Shaping an antibody to the helices of a spore coat protein

How does an antibody grip a helical surface made largely of serines, amides and charged side chains? Water already satisfies such groups, so a binder must replace the hydrogen bonds it displaces and cover whatever nonpolar surface it can reach. The target here is a spore coat protein from Bacillota, possibly just one domain of it, and the binder is an antibody Fv. Nothing is measured in a laboratory: every structure is computed, and each effect is judged from the predicted interface.

Target sequence: MQTTRANIKNIGKAEFMSLFHQYQGESLCSKKLSAYANQVQDPNLKNMISQMSSQCQDRANRLSSFLQEAGGSNLLS

Starting antibody: VH: EVQLQESGPSLVKPSQTLSLTCSVTGDSITSDFWSWIRKFPGNKLEYMGYIGALGSTSYHPSLKSRISITRDTSKNQYYLQLNSVTTEDTATYYCASGHGRVWGAGTTVTVSS VL: DIVLTQSPATLSVTPGDSVSLSCRASQSIDEQLHWYQQKSHESPRLLIKYAKYLESGIPSRFSGSGSGTDFTLSINSVETEDFGMYFCQQIYKLLTTFGGGTKLEIK

Predicted complex (target, then binder):
Amino acid sequence: MQTTRANIKNIGKAEFMSLFHQYQGESLCSKKLSAYANQVQDPNLKNMISQMSSQCQDRANRLSSFLQEAGGSNLLS
Amino acid sequence: EVQLQESGPSLVKPSQTLSLTCSVTGDSITSDFWSWIRKFPGNKLEYMGYIGALGSTSYHPSLKSRISITRDTSKNQYYLQLNSVTTEDTATYYCASGHGRVWGAGTTVTVSS
Amino acid sequence: DIVLTQSPATLSVTPGDSVSLSCRASQSIDEQLHWYQQKSHESPRLLIKYAKYLESGIPSRFSGSGSGTDFTLSINSVETEDFGMYFCQQIYKLLTTFGGGTKLEIK
Repeated sequence: MQTTRANIKNIGKAEFMSLFHQYQGESLCSKKLSAYANQVQDPNLKNMISQMSSQCQDRANRLSSFLQEAGGSNLLS
Repeated sequence: EVQLQESGPSLVKPSQTLSLTCSVTGDSITSDFWSWIRKFPGNKLEYMGYIGALGSTSYHPSLKSRISITRDTSKNQYYLQLNSVTTEDTATYYCASGHGRVWGAGTTVTVSS
Repeated sequence: DIVLTQSPATLSVTPGDSVSLSCRASQSIDEQLHWYQQKSHESPRLLIKYAKYLESGIPSRFSGSGSGTDFTLSINSVETEDFGMYFCQQIYKLLTTFGGGTKLEIK
């Protein structure tokens, strides 16, 4: 049987807002590390920081997909 | 390490239902959303749809009347059903994590009499 | 619906050439664009995430740029292993779409 958004129980408001704050934290992490990577001269360190930035963005996008599923896309766009 | 493996028939007759299984190891299917994608003989990719971490689904509009994506969290598997297939559904079918972070090897399905 | 237009459809080059592949979005998608390579009889391989981040294990001759609507995948000094299909994908919406692809082939 297919499960749809209409059949999923909402998570609690406190849980939703906690995950939303975590999403905001990961989004900020991505932006800050991208800016730091641009300032770094050493190519190995620059690559490491760039990878860390993209990992923050990966986590932010996974949180966003979960939050959209749980509460709808209008809260996150 | 996340790994995905497609399984199912390689030949399906027109008007039948195409049923495929994706077996996932290295991550829980409740931790992400999971995709079905197909490649047509002309090297065109079509994103078919996904099943989310909470079990909700979304489908490509051209497939909405015929497609169903389901899962079994106890087996860590998710499934594709495509009803009423025609020869135009001949393609290589892939399962993938998220939007395409990790892909299965793909399974070629031919729709032919 | 977000349409991705890739150009050119086919690009014929000699190994050692440097090339650029274009992907244009029908609306702004910020940097929410991925690039994939697919060789014959293989699954697509993620090359570039979020317009500019090189995926782990991908050679440094690949790079990506762009934001908003115009995106570029660049290959510095094409190698024989690079021939195949290249796709862009918008991930701005969860129901994602792919571009029509660019075939990179030997001249």

Numbering is sequential along each chain. Antibody residues are marked heavy or light, and all others belong to the target. At the outset, heavy CDR-H1 lies near R62 and S65, CDR-H2 meets F66 and E69, and light CDR-L2 runs along the helix from S50 to N61. Each trial edits the baseline, the best design so far.

What does heavy G52S+G98L+R101Y do to the starting design? Heavy G52 grazes E69, heavy G98 has no steady partner, and heavy R101 sits near the like charge of R62. The variant is predicted to bind more weakly and is set aside. The serine hydrogen-bonds to E69, the tyrosine to D58, and the leucine brushes S65. But the pose shifts, and heavy L54 leaves F66 and A70, which may cost more than the new bonds repay.

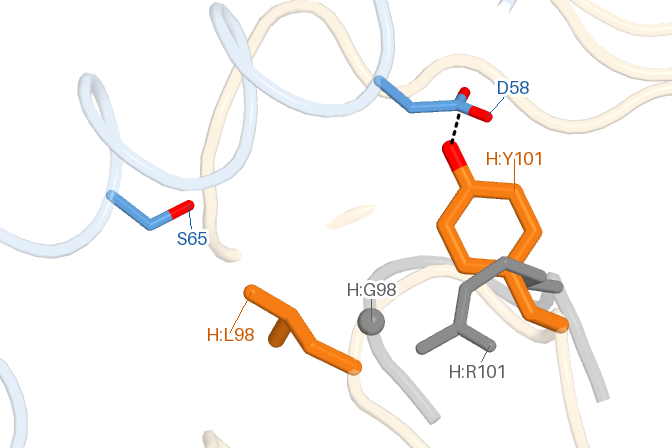
Heavy R101Y and G98L are shown with D58 and S65, with old side chains gray, new ones orange and target residues blue. Dashes in these pictures mark polar contacts in a single prediction; a bond that most other predictions lack is treated as absent in the text.

And what of heavy A53I+G100T with light E31I? Heavy A53, in CDR-H2, bonds to E69 through its backbone, while heavy G100 and light E31 have no steady contact. Predicted affinity rises, and all three edits enter the baseline. In a shifted pose, heavy I53 keeps the backbone bond and packs against F66, light I31 rests on Q57, and heavy T100 stays uninvolved. Added nonpolar contact is a plausible reason, though no edit can claim sole credit.

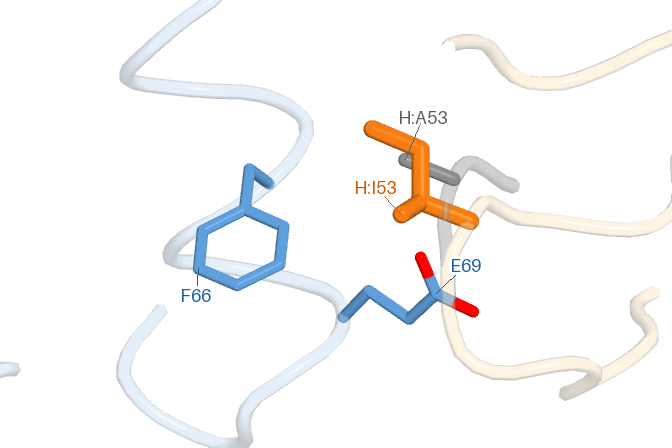
Heavy A53I is shown with F66 and E69.

How does CDR-L2 respond to light Y50N+Y53N+L54F? Light Y50 lies across Q57, D58 and N61 and hydrogen-bonds to D58. Light Y53 covers S50, S53 and S54 and bonds to S53, while light L54 just reaches Q51. The calculation strongly disfavors the combination and finds no reliable pose. Asparagine can form hydrogen bonds, but probably cannot replace the reach and broad face of these rings.

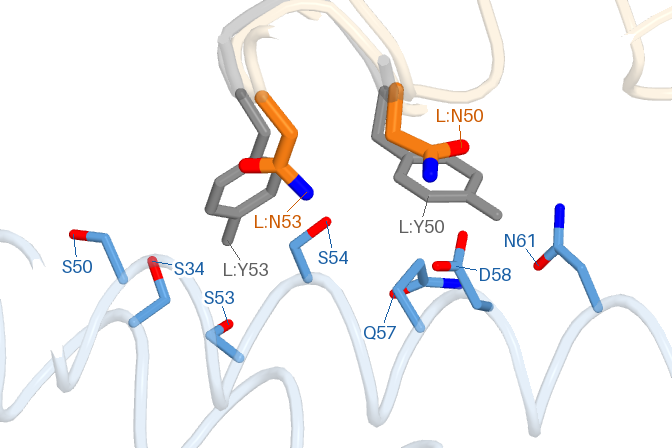
Light Y53N and Y50N are laid onto the earlier pose beside S34, S50, S53, S54, Q57, D58 and N61.

Suppose aromatic surface is added through heavy R101Y with light Y53W+I91Y? In this baseline heavy R101 forms a salt bridge with D58, light Y53 lies on its serine patch, and light I91 grazes N61. The predicted effect is negative. The tryptophan covers the same serines without the bond to S53, heavy Y101 hardly reaches D58, and light Y91 only skims N61 and S65. Polar bonds seem to have been traded for little extra packing.

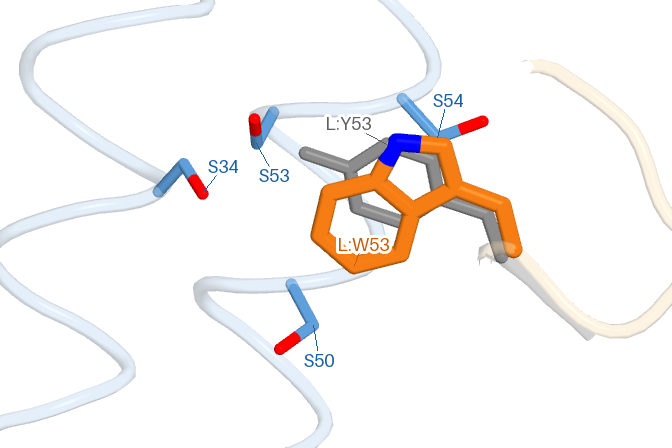
Light Y53W is shown with S34, S50, S53 and S54.

What happens with heavy D32S, at a CDR-H1 aspartate that forms a salt bridge with R62? Predicted affinity stays about level, and the baseline stands. The serine finds no steady partner, and heavy S31 loses its backbone bond to R62. These contacts may be worth little more than the contacts with water they replace.

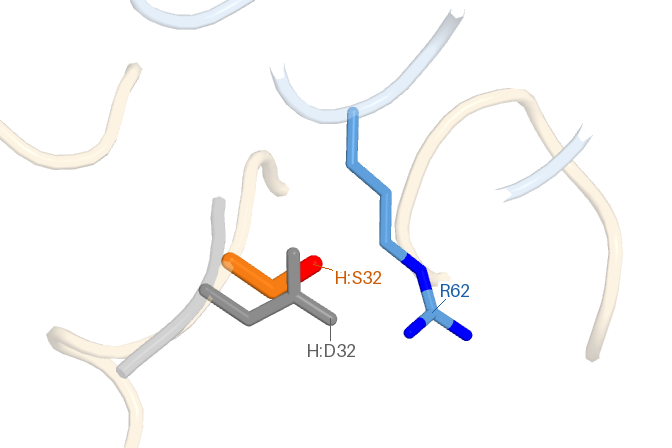
Heavy D32S is shown with R62.

Now take heavy I53S, where isoleucine packs on F66 and its backbone bonds to E69: which way does it go? This variant is predicted to bind far more weakly. The antibody adopts a different pose, with the serine bonded to D58. Since the starting alanine also sat by E69, the trouble may be the added polarity as well as the lost bulk.

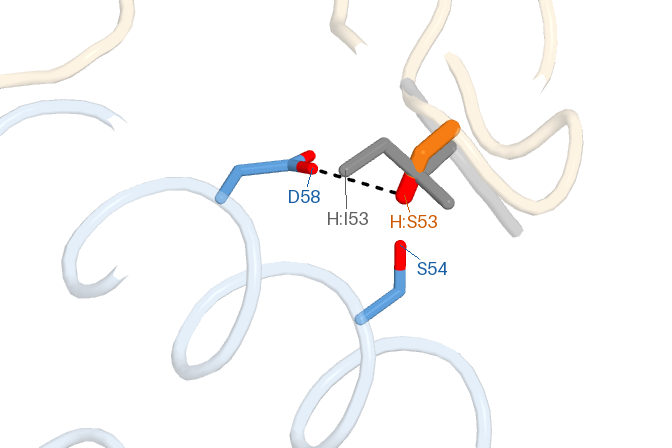
Heavy I53S is shown with S54 and D58, the old binder laid onto the new pose.

What does light Y50L make of the tyrosine's place over Q57, D58 and N61? Predicted affinity falls sharply. The pose shifts, the leucine only brushes S30 and Q57, and both the light K49 salt bridge to D58 and the light Q32 bond to N61 disappear. Lacking a flat ring and a hydroxyl, leucine apparently cannot hold its neighbors in position.

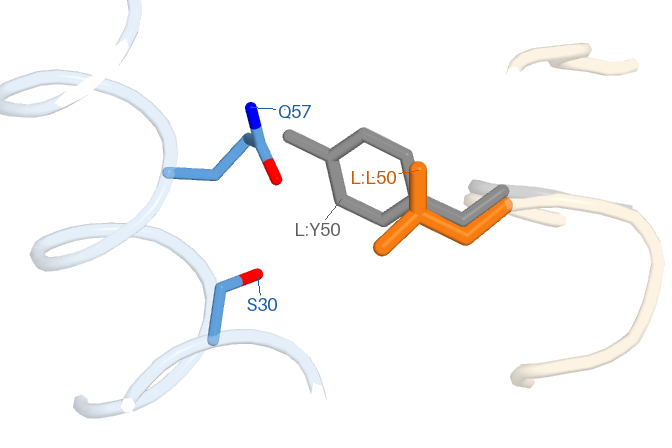
Light Y50L is shown with S30 and Q57, the old binder laid onto the new pose.

How would heavy D32K+L54V with light Y53W fare? Heavy D32 pairs with R62, and light Y53 covers the serines. Heavy L54 touches K9, N10, F66, E69 and A70, with a backbone bond to E69. The predicted effect is strongly negative, and no dependable pose emerges. Lysine may repel R62 and valine may fall short of its partners, but the contributions cannot be separated.

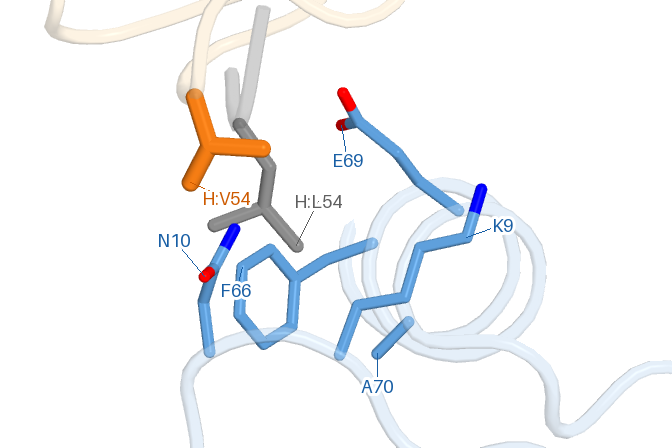
Heavy L54V is laid onto the earlier pose beside K9, N10, F66, E69 and A70.

What about light Y50S, a small alcohol in place of the ring that covers Q57, D58 and N61? It is heavily disfavored by the calculation, which yields no convincing pose. Serine has a hydroxyl, but holds it close to the backbone, probably too far from D58, and offers almost no surface for packing.

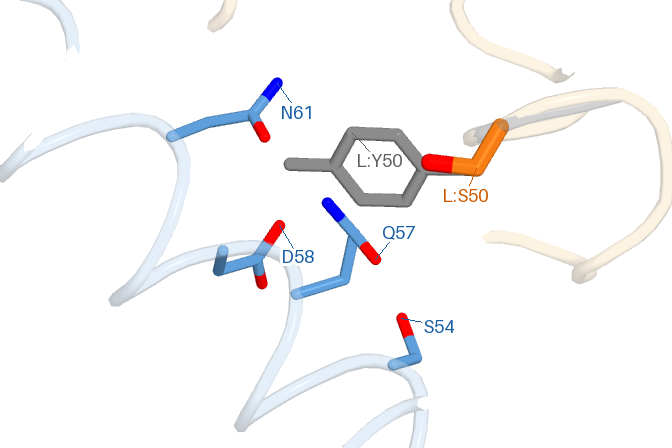
Light Y50S is laid onto the earlier pose beside S54, Q57, D58 and N61.

Does light Y92H, at a CDR-L3 tyrosine with no steady target contact, change the picture? The predicted effect is neutral, and the edit is not kept. Histidine makes no lasting contact either, so the target presumably senses little of the swap.

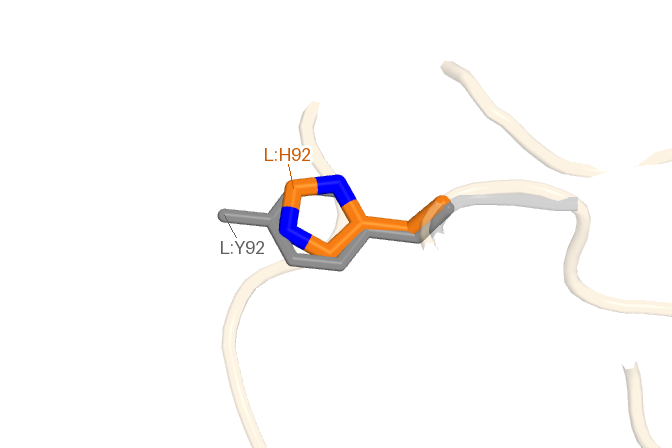
Light Y92H is shown, with no target residue near enough to draw.

What follows from heavy S31T, whose serine bonds to R62 through its backbone? The calculation shows no real preference, leaving the baseline unchanged. Threonine only skims R62, another hint that this bond contributes little.

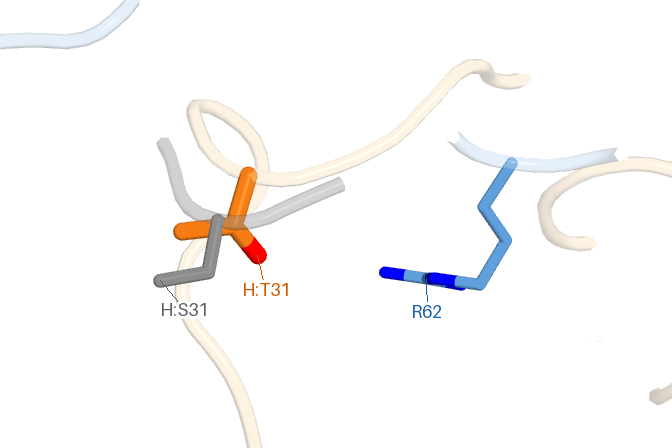
Heavy S31T is shown with R62.

Where does heavy G98K lead, at a CDR-H3 glycine without a steady partner? The variant is predicted to bind more tightly and becomes the baseline. The lysine itself merely grazes S65, but neighboring heavy H99 now packs against R62 and S65, while the heavy D32 salt bridge is lost. The benefit may be indirect, with a less flexible loop presenting the histidine better.

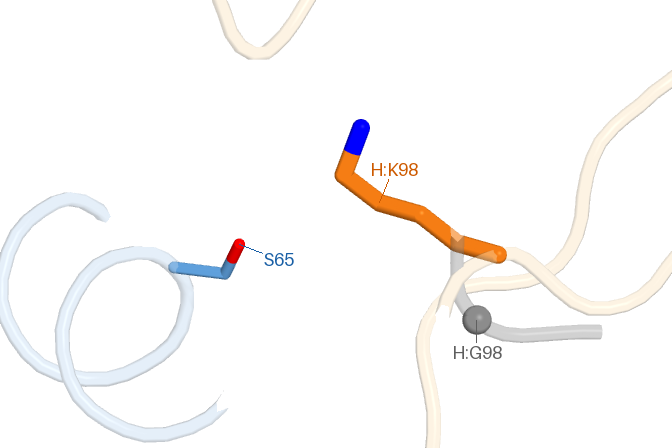
Heavy G98K is shown with S65.

How does heavy L54P compare with a leucine that touches N10, F66, E69 and A70 and bonds to E69 through its backbone? Predicted affinity falls. Proline packs on I8 instead, heavy I53 leaves F66, and heavy I53 and G55 lose their backbone bonds to E69, although heavy Y50 gains a bond there. Proline has no backbone NH to donate and probably distorts the loop around the glutamate.

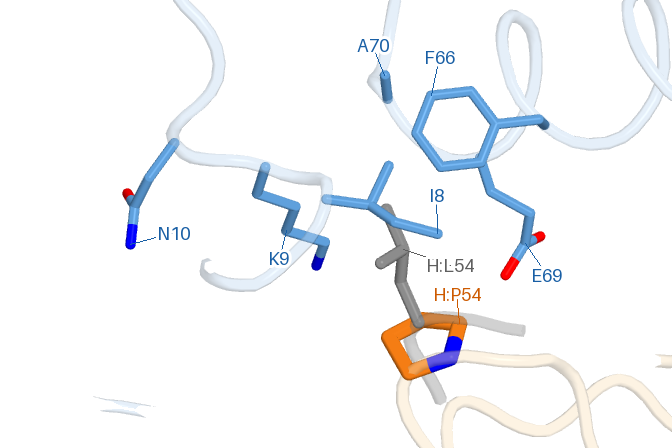
Heavy L54P is shown with I8, K9, N10, F66, E69 and A70.

What is the effect of heavy D32S+G55D with light Y50G? Heavy D32 now only grazes R62, heavy G55 offers a backbone bond to E69, and light Y50 still spans Q57, D58 and N61. Much weaker binding is predicted, with no trustworthy pose. Removing the tyrosine could suffice, given the earlier single edits, and an aspartate beside E69 may add repulsion.

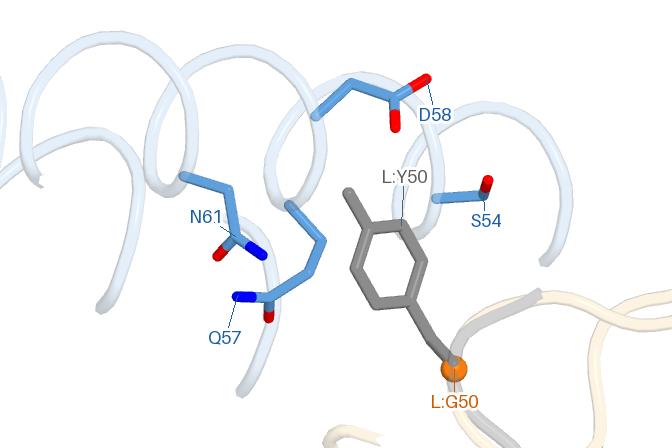
Light Y50G is laid onto the earlier pose beside S54, Q57, D58 and N61.

Does the shape change in heavy L54I matter, given the leucine's packing on N10, F66, E69 and A70? Predicted affinity is essentially unchanged, so leucine stays. Isoleucine packs on K9, N10 and E69 and, unlike proline, keeps the backbone bond. That bond may count for more than the exact packing partners.

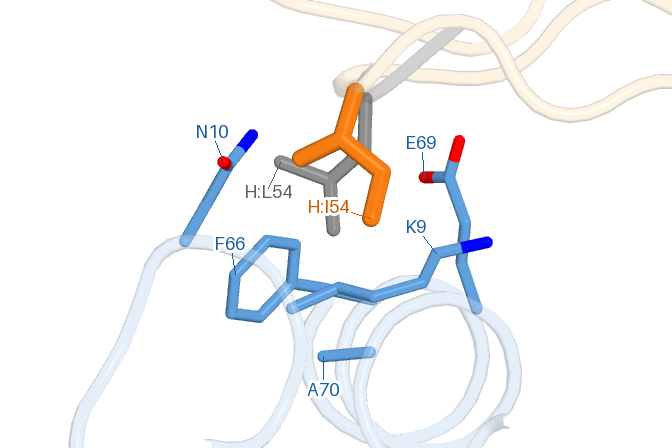
Heavy L54I is shown with K9, N10, F66, E69 and A70.

What does heavy G52A do where glycine just grazes E69? The calculation rates it about even with the baseline, which is retained. The methyl group packs on E69, but heavy F33 loses that contact and heavy H99 no longer packs on S65, so gains and losses appear to cancel.

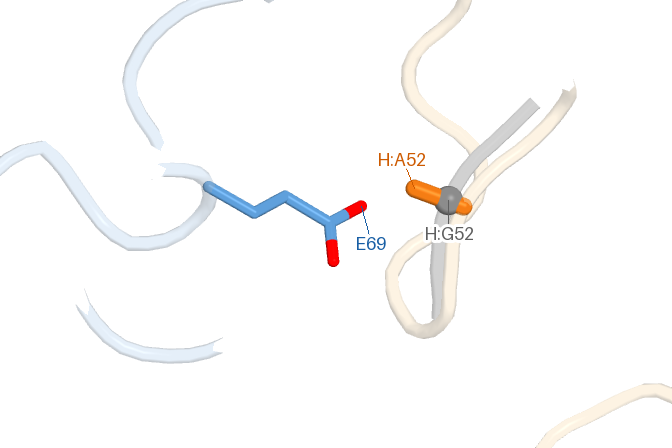
Heavy G52A is shown with E69.

And heavy G52H, at that same glycine beside E69? Predicted affinity drops steeply. Histidine packs on F66 and E69 and bonds to the backbone of S65, but heavy I53 loses both F66 and E69, and heavy F33 also leaves E69. The ring seems to displace more useful neighbors from a space that accommodates a methyl group.

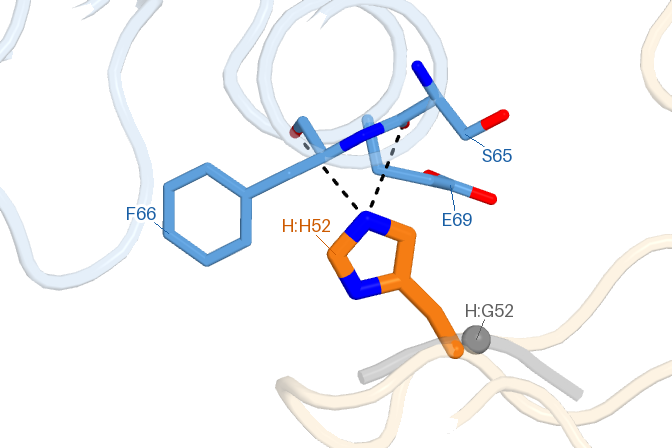
Heavy G52H is shown with S65, F66 and E69.

The best design carries heavy A53I+G98K+G100T and light E31I. It has a confidently modelled interface and is predicted to bind far more tightly than the starting antibody.

Best design: VH: EVQLQESGPSLVKPSQTLSLTCSVTGDSITSDFWSWIRKFPGNKLEYMGYIGILGSTSYHPSLKSRISITRDTSKNQYYLQLNSVTTEDTATYYCASKHTRVWGAGTTVTVSS VL: DIVLTQSPATLSVTPGDSVSLSCRASQSIDIQLHWYQQKSHESPRLLIKYAKYLESGIPSRFSGSGSGTDFTLSINSVETEDFGMYFCQQIYKLLTTFGGGTKLEIK

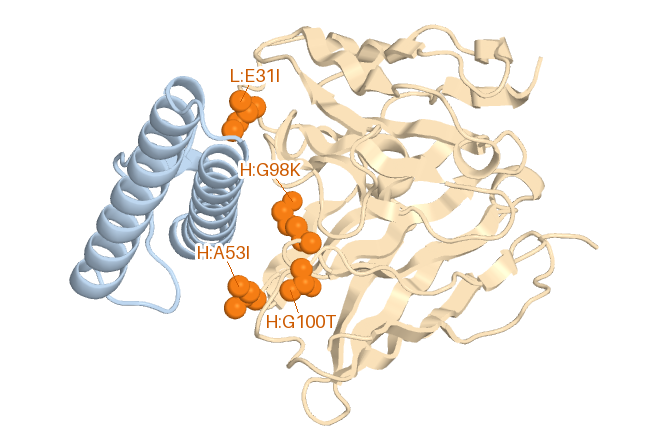
The whole final complex is shown with the target pale blue, the binder pale orange and side chains that differ from the start as orange spheres.

So what does this target want? The predictions favor tyrosine at light 50, covering Q57, D58 and N61 and bonding to D58. They also support keeping light Y53 on the serine patch and heavy R101 and light K49 beside D58, though none of these is edited alone. Around F66 and E69, they favor glycine or alanine at heavy 52, isoleucine at heavy 53, and leucine or isoleucine at heavy 54, with the loop's backbone free to bond to E69. Between these patches they favor lysine at heavy 98, apparently in support of heavy H99, while heavy 31, heavy 32 and light 92 tolerate the mild single edits tried. They argue against small or aliphatic residues at light 50, a bulky ring at heavy 52, serine at heavy 53 and proline at heavy 54.